# Side-chain changes in a minibinder against a MarR family regulator

The binder covered a mostly helical surface of a MarR family transcriptional regulator from Pseudomonadota, where nonpolar side chains lay among charged ones and short loops. Everything said here about structures and binding came from computational prediction, not measurement.

Target sequence: MSAPAKTRPAAKVPPAARTRPASARSPAVDTLVRTVAGFRGQDFDAANCPVRDVLDQIGGKWTTLLLIMLVERPHRFGELRRGLPDISQRMLTQSLRDLQRDGLVSRHVHPTVPPSVEYRLTPLGASLLEPLAALVGWAATHHGAIRAARAAFEQAAA

Starting binder, 65 residues: MSELTREYIRSYRRMEEVGMSETSKELLAHFYRLYRDSGGKNPDVQALLREMNRLFSRMAEIYAQ

Each variant was built on, and compared with, the parent sequence, meaning the best design so far. All changes were in the binder, and target residues are labelled as such.

## p.Met20Pro

With p.Met20Pro, the binder ranked far below the parent sequence in predicted binding. Met20, in the loop before helix 2, had rested against target Glu72, whereas proline met target Leu129 in a different pose. Its rigid backbone may have distorted the loop.

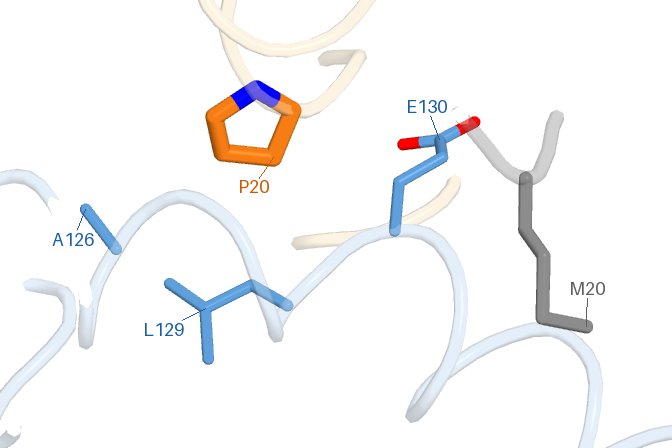
Close-up of p.Met20Pro near target Ala126, Leu129 and Glu130, with the old side chain gray, the new one orange and target residues blue. These views use one predicted model apiece and draw its polar contacts as dashes; only those that persist from model to model count as bonds in the text.

## p.Ser21Ala + p.Asp37His

This variant gave a predicted affinity loss. Loop residue Ser21 had hydrogen-bonded to target Glu72 through both backbone and side chain, and alanine kept only the backbone bond. Position 37, in helix 2, made no lasting contact either way. The missing hydroxyl was the likelier cause, though it was not isolated.

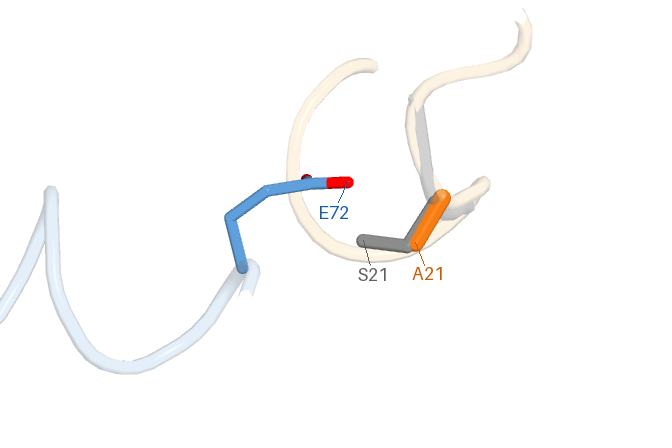
Position 21 with p.Ser21Ala, beside target Glu72.

## p.Arg33Tyr + p.Asn42Val + p.Tyr63Trp

The binder carrying these changes was predicted to underperform the parent sequence badly, and could not be placed reliably. Arg33 had lacked a steady contact, but loop residue Asn42 had bonded to the backbone of target Thr141, which valine's side chain cannot do. Tyr63, in helix 3, had lain against target Glu72, Arg73 and His75, where tryptophan may have been too large. No single change could be blamed.

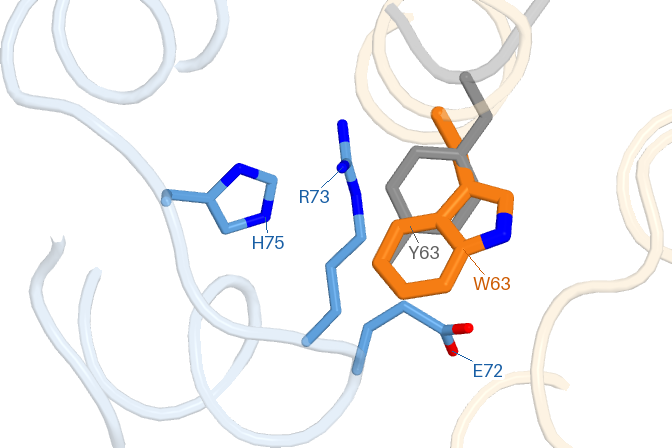
The p.Tyr63Trp change overlaid on the earlier pose, with target Glu72, Arg73 and His75.

## p.Ser21Tyr + p.Met52Gly + p.Leu55Tyr

This combination made a much weaker predicted hit, with no trustworthy binding mode. In helix 3, Met52 had grazed target Leu65 and Ile68, while Leu55 had covered target Ile68 and Met69. Glycine could have destabilized the helix, and either tyrosine could have crowded the interface.

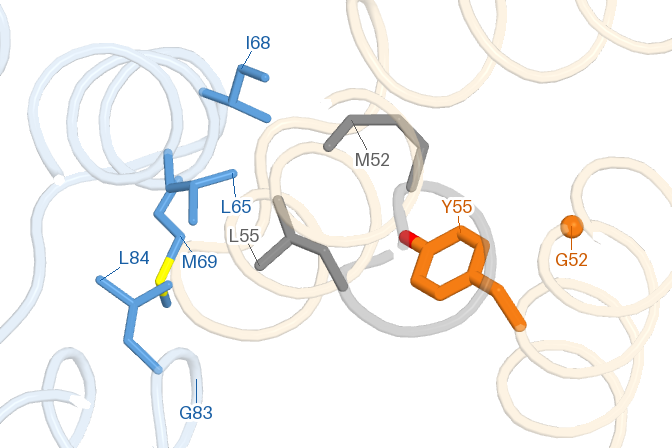
The p.Met52Gly + p.Leu55Tyr changes overlaid on the earlier pose, near target Leu65, Ile68 and Met69.

## p.Leu34Val

Modelled target engagement fell sharply with p.Leu34Val, and the pose became uncertain. Leu34, in helix 2, had reached target Gly137. Valine is shorter and less suited to helices, which perhaps mattered in this sequence background.

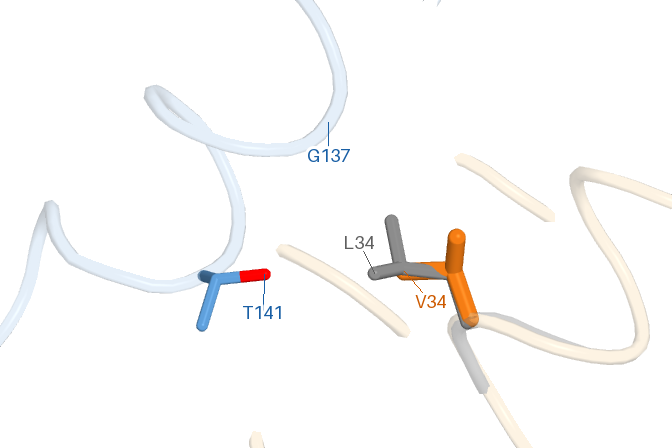
The p.Leu34Val change overlaid on the earlier pose, opposite target Gly137 and Thr141.

## p.Ser21Asp

Judged against the parent sequence, p.Ser21Asp greatly diminished predicted binding. No dependable pose emerged. Replacing a hydroxyl that bonded to target Glu72 with a carboxylate probably set like charges against each other.

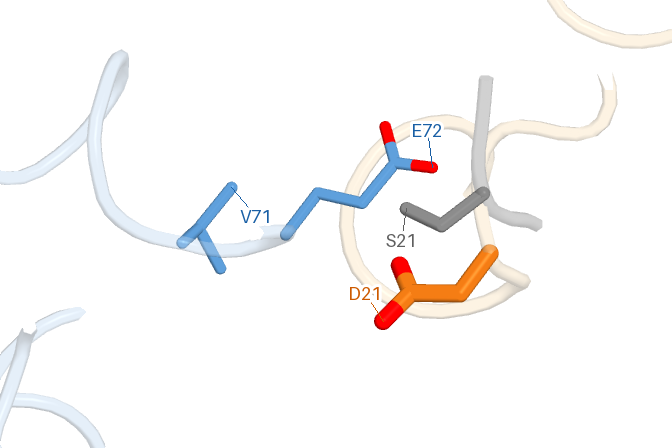
Close-up of p.Ser21Asp with target Val71 and Glu72.

## p.Ser21Thr + p.His30Tyr

With p.Ser21Thr + p.His30Tyr, the binder ranked higher in predicted binding and became the parent sequence. Threonine kept both kinds of hydrogen bond to target Glu72 and added packing against it. In helix 2, His30 had only brushed target Ala133 and Ala134, whereas tyrosine settled onto target Ala133. Either change could have helped.

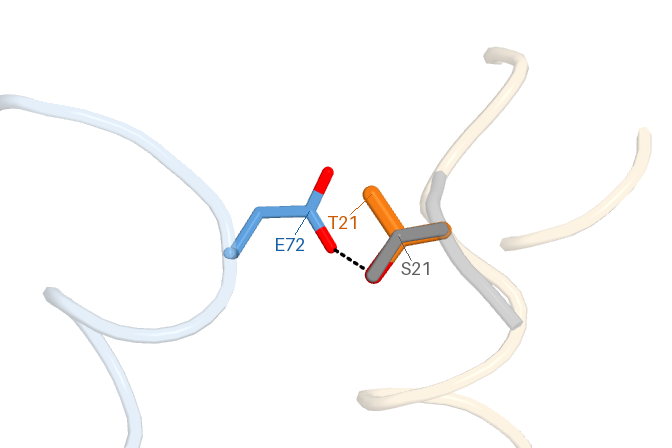
Position 21 with p.Ser21Thr, next to target Glu72.

## p.Thr21Val

The p.Thr21Val variant showed a predicted affinity loss. Valine, nearly threonine's shape, retained the packing and backbone bond to target Glu72 but lost the side-chain bond. This pointed to the hydroxyl itself as useful.

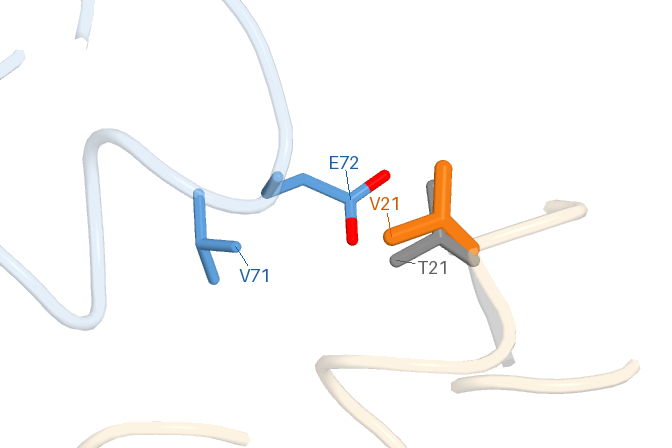
Close-up of p.Thr21Val with target Val71 and Glu72, the old binder overlaid on the new pose.

## p.Met20Ile + p.Leu48Tyr

Carrying these changes, the binder was predicted to fall far short of the parent sequence, and its placement was unreliable. Met20 had contacted target Glu72, and Leu48, in helix 3, had fitted against target Val136 and Ala140. Tyrosine's bulk or isoleucine's branching near the backbone could have been responsible.

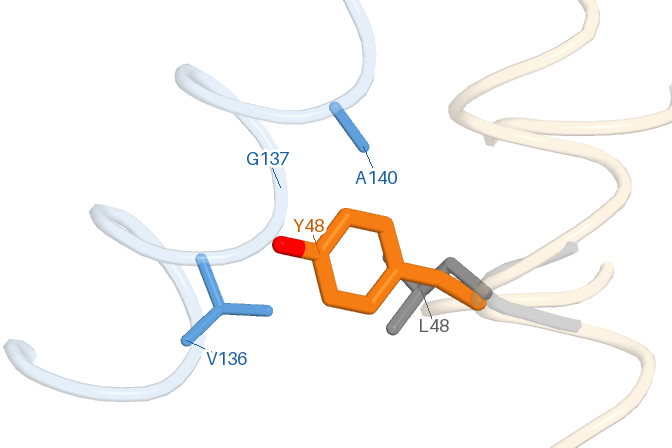
The p.Leu48Tyr change overlaid on the earlier pose, facing target Val136, Gly137 and Ala140.

## p.Met20Phe

The p.Met20Phe binder was a stronger predicted hit and became the parent sequence. Like methionine, phenylalanine lay against target Glu72, so the contacts alone did not explain the gain. A broad nonpolar ring may have covered the glutamate's aliphatic stem better.

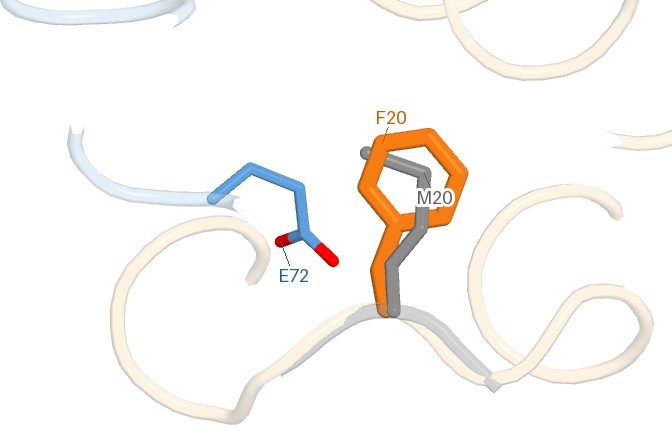
Close-up of p.Met20Phe at target Glu72, the old binder overlaid on the new pose.

## p.Phe20His

The modelled effect of p.Phe20His was reduced target engagement. The smaller, more polar ring scarcely reached target Glu72. Binder Ser24 gained a backbone bond to that glutamate, but Thr21 lost its side-chain bond and packing there, and Met59 lost contact too. Phenylalanine thus seemed to support the surrounding interactions.

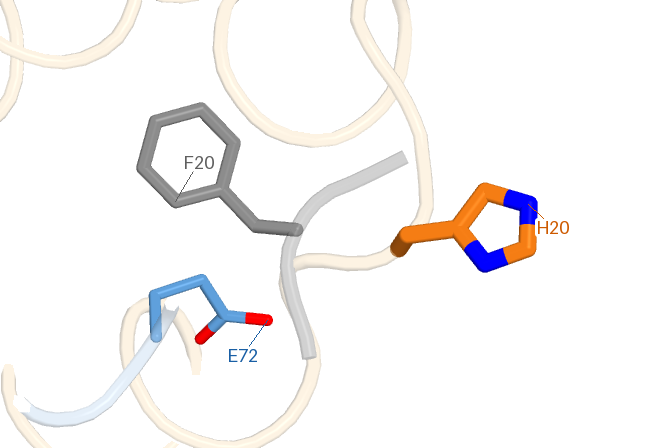
Position 20 with p.Phe20His, beside target Glu72.

## p.Met59Tyr

Relative to the parent sequence, p.Met59Tyr conferred much poorer predicted binding. Met59, in helix 3, had spanned target Met69 and Glu72. Tyrosine kept the former but traded the latter for target Gly83, suggesting that a stiff ring fitted less well than a flexible chain.

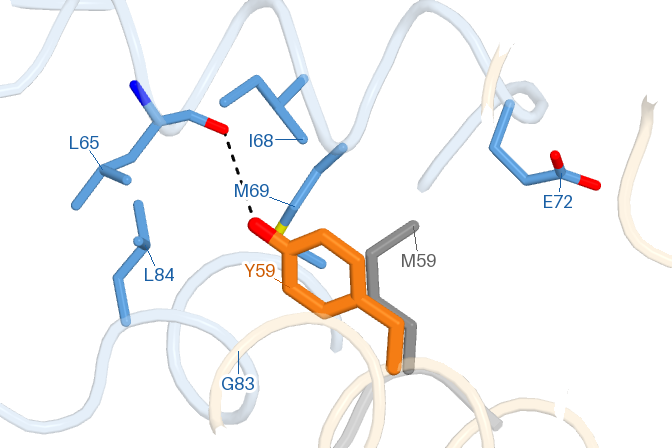
Close-up of p.Met59Tyr among target Met69, Glu72, Gly83 and their neighbors.

## p.Ile9Leu

With p.Ile9Leu, the binder ranked alongside the parent sequence in predicted binding, and the change was not kept. Neither isomer made a persistent target contact from this helix 1 position.

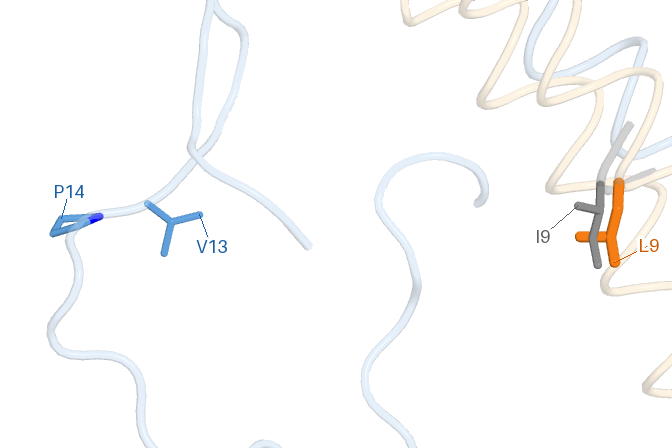
Close-up of p.Ile9Leu with target Val13 and Pro14.

## p.Glu51Phe

This variant brought a large predicted affinity loss. Both side chains touched target Leu65 from helix 3, but binder Leu55 lost target Ile68, while Phe31 gained target Ala133. The ring may have disturbed neighboring packing, despite its nonpolar partner.

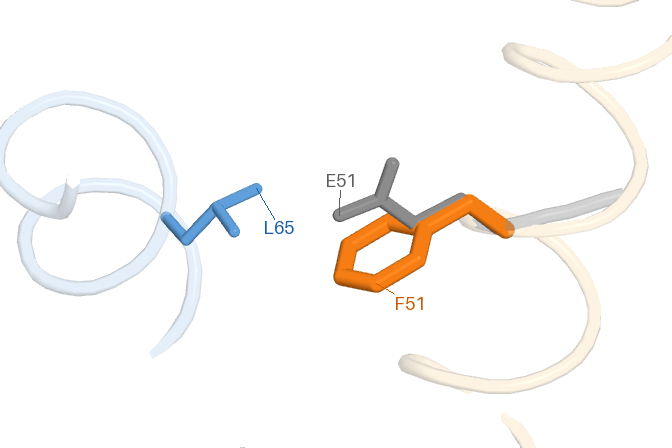
Close-up of p.Glu51Phe at target Leu65, the old binder overlaid on the new pose.

## p.Tyr12Met

The binder carrying p.Tyr12Met roughly matched the parent sequence in predicted binding and was not carried forward. Tyr12, in helix 1, had touched target Pro14, while methionine found no regular partner. That contact appeared dispensable.

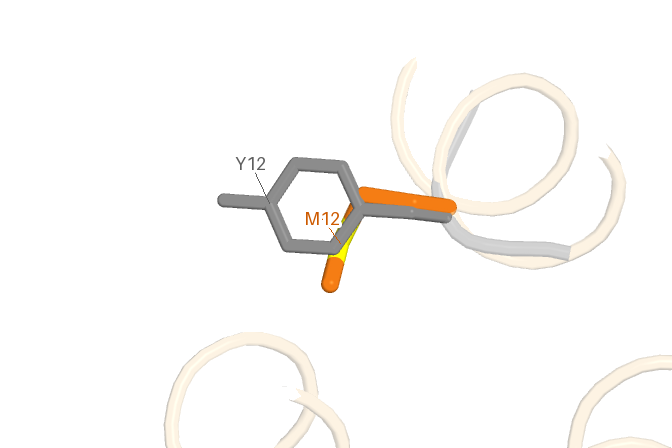
Close-up of p.Tyr12Met, the old binder overlaid on the new pose, with no target residue near enough to draw.

## p.Arg33Gln + p.Leu34Val + p.Asn53Leu

These changes produced a stronger predicted hit and were kept. In helix 2, Gln33 gave up arginine's contact with target Ala16, and Val34 only skimmed target Gly137 and Thr141. Position 53, in helix 3, remained without a steady contact. Elsewhere, binder Tyr30 gained target Ala134, Phe31 gained target Ala133, and Leu55 gained target Leu65, suggesting that the helices had resettled. Since p.Leu34Val alone had fared badly in the starting design, its effect apparently depended on context. No change could be credited individually.

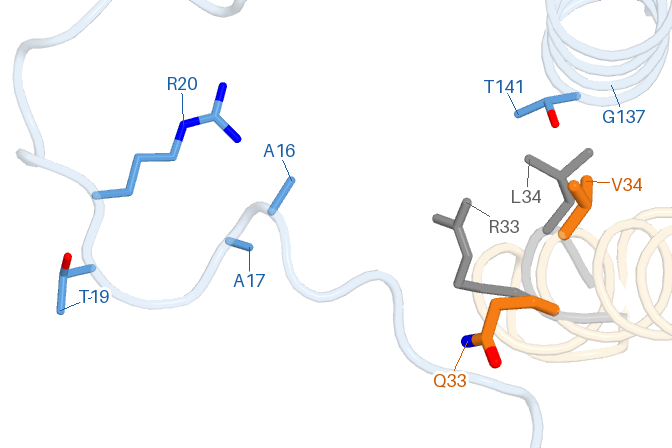
The p.Arg33Gln + p.Leu34Val changes with target Ala16, Gly137, Thr141 and nearby residues.

## The overall design

The best design carried p.Met20Phe + p.Ser21Thr + p.His30Tyr + p.Arg33Gln + p.Leu34Val + p.Asn53Leu. It ranked far above the start in predicted binding, with a confidently modelled interface.

Final sequence: MSELTREYIRSYRRMEEVGFTETSKELLAYFYQVYRDSGGKNPDVQALLREMLRLFSRMAEIYAQ

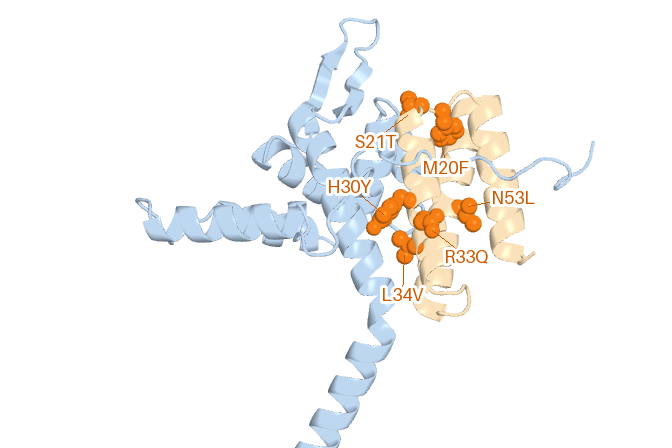
The whole final complex, with the target pale blue, the binder pale orange and side chains differing from the start as orange spheres.

## What the predictions favored

Around target Glu72, the predictions favored a large nonpolar ring at binder position 20, a small hydroxyl-bearing residue at 21 and flexible methionine at 59, with Ser24 and Tyr63 completing the cluster. They disfavored proline or histidine at 20, aspartate or valine at 21, and tyrosine at 59.

Nonpolar binder residues carried much of the remaining interface. Leu27, Met52, Leu55 and Phe56 gathered around target Ile68, while Tyr30, Phe31, Val45 and Leu48 covered the helix from target Ala133 to Thr141. Binder Asn42, Asp44 and Arg58 supplied hydrogen bonds to target Thr141, His143 and Gly83, respectively, although none was varied alone.

Overall, the predictions favored preserving the fit of helix 3 and avoiding extra aromatic bulk there. Every variant that introduced or enlarged a ring in that helix did much worse, though only positions 51 and 59 were tested singly.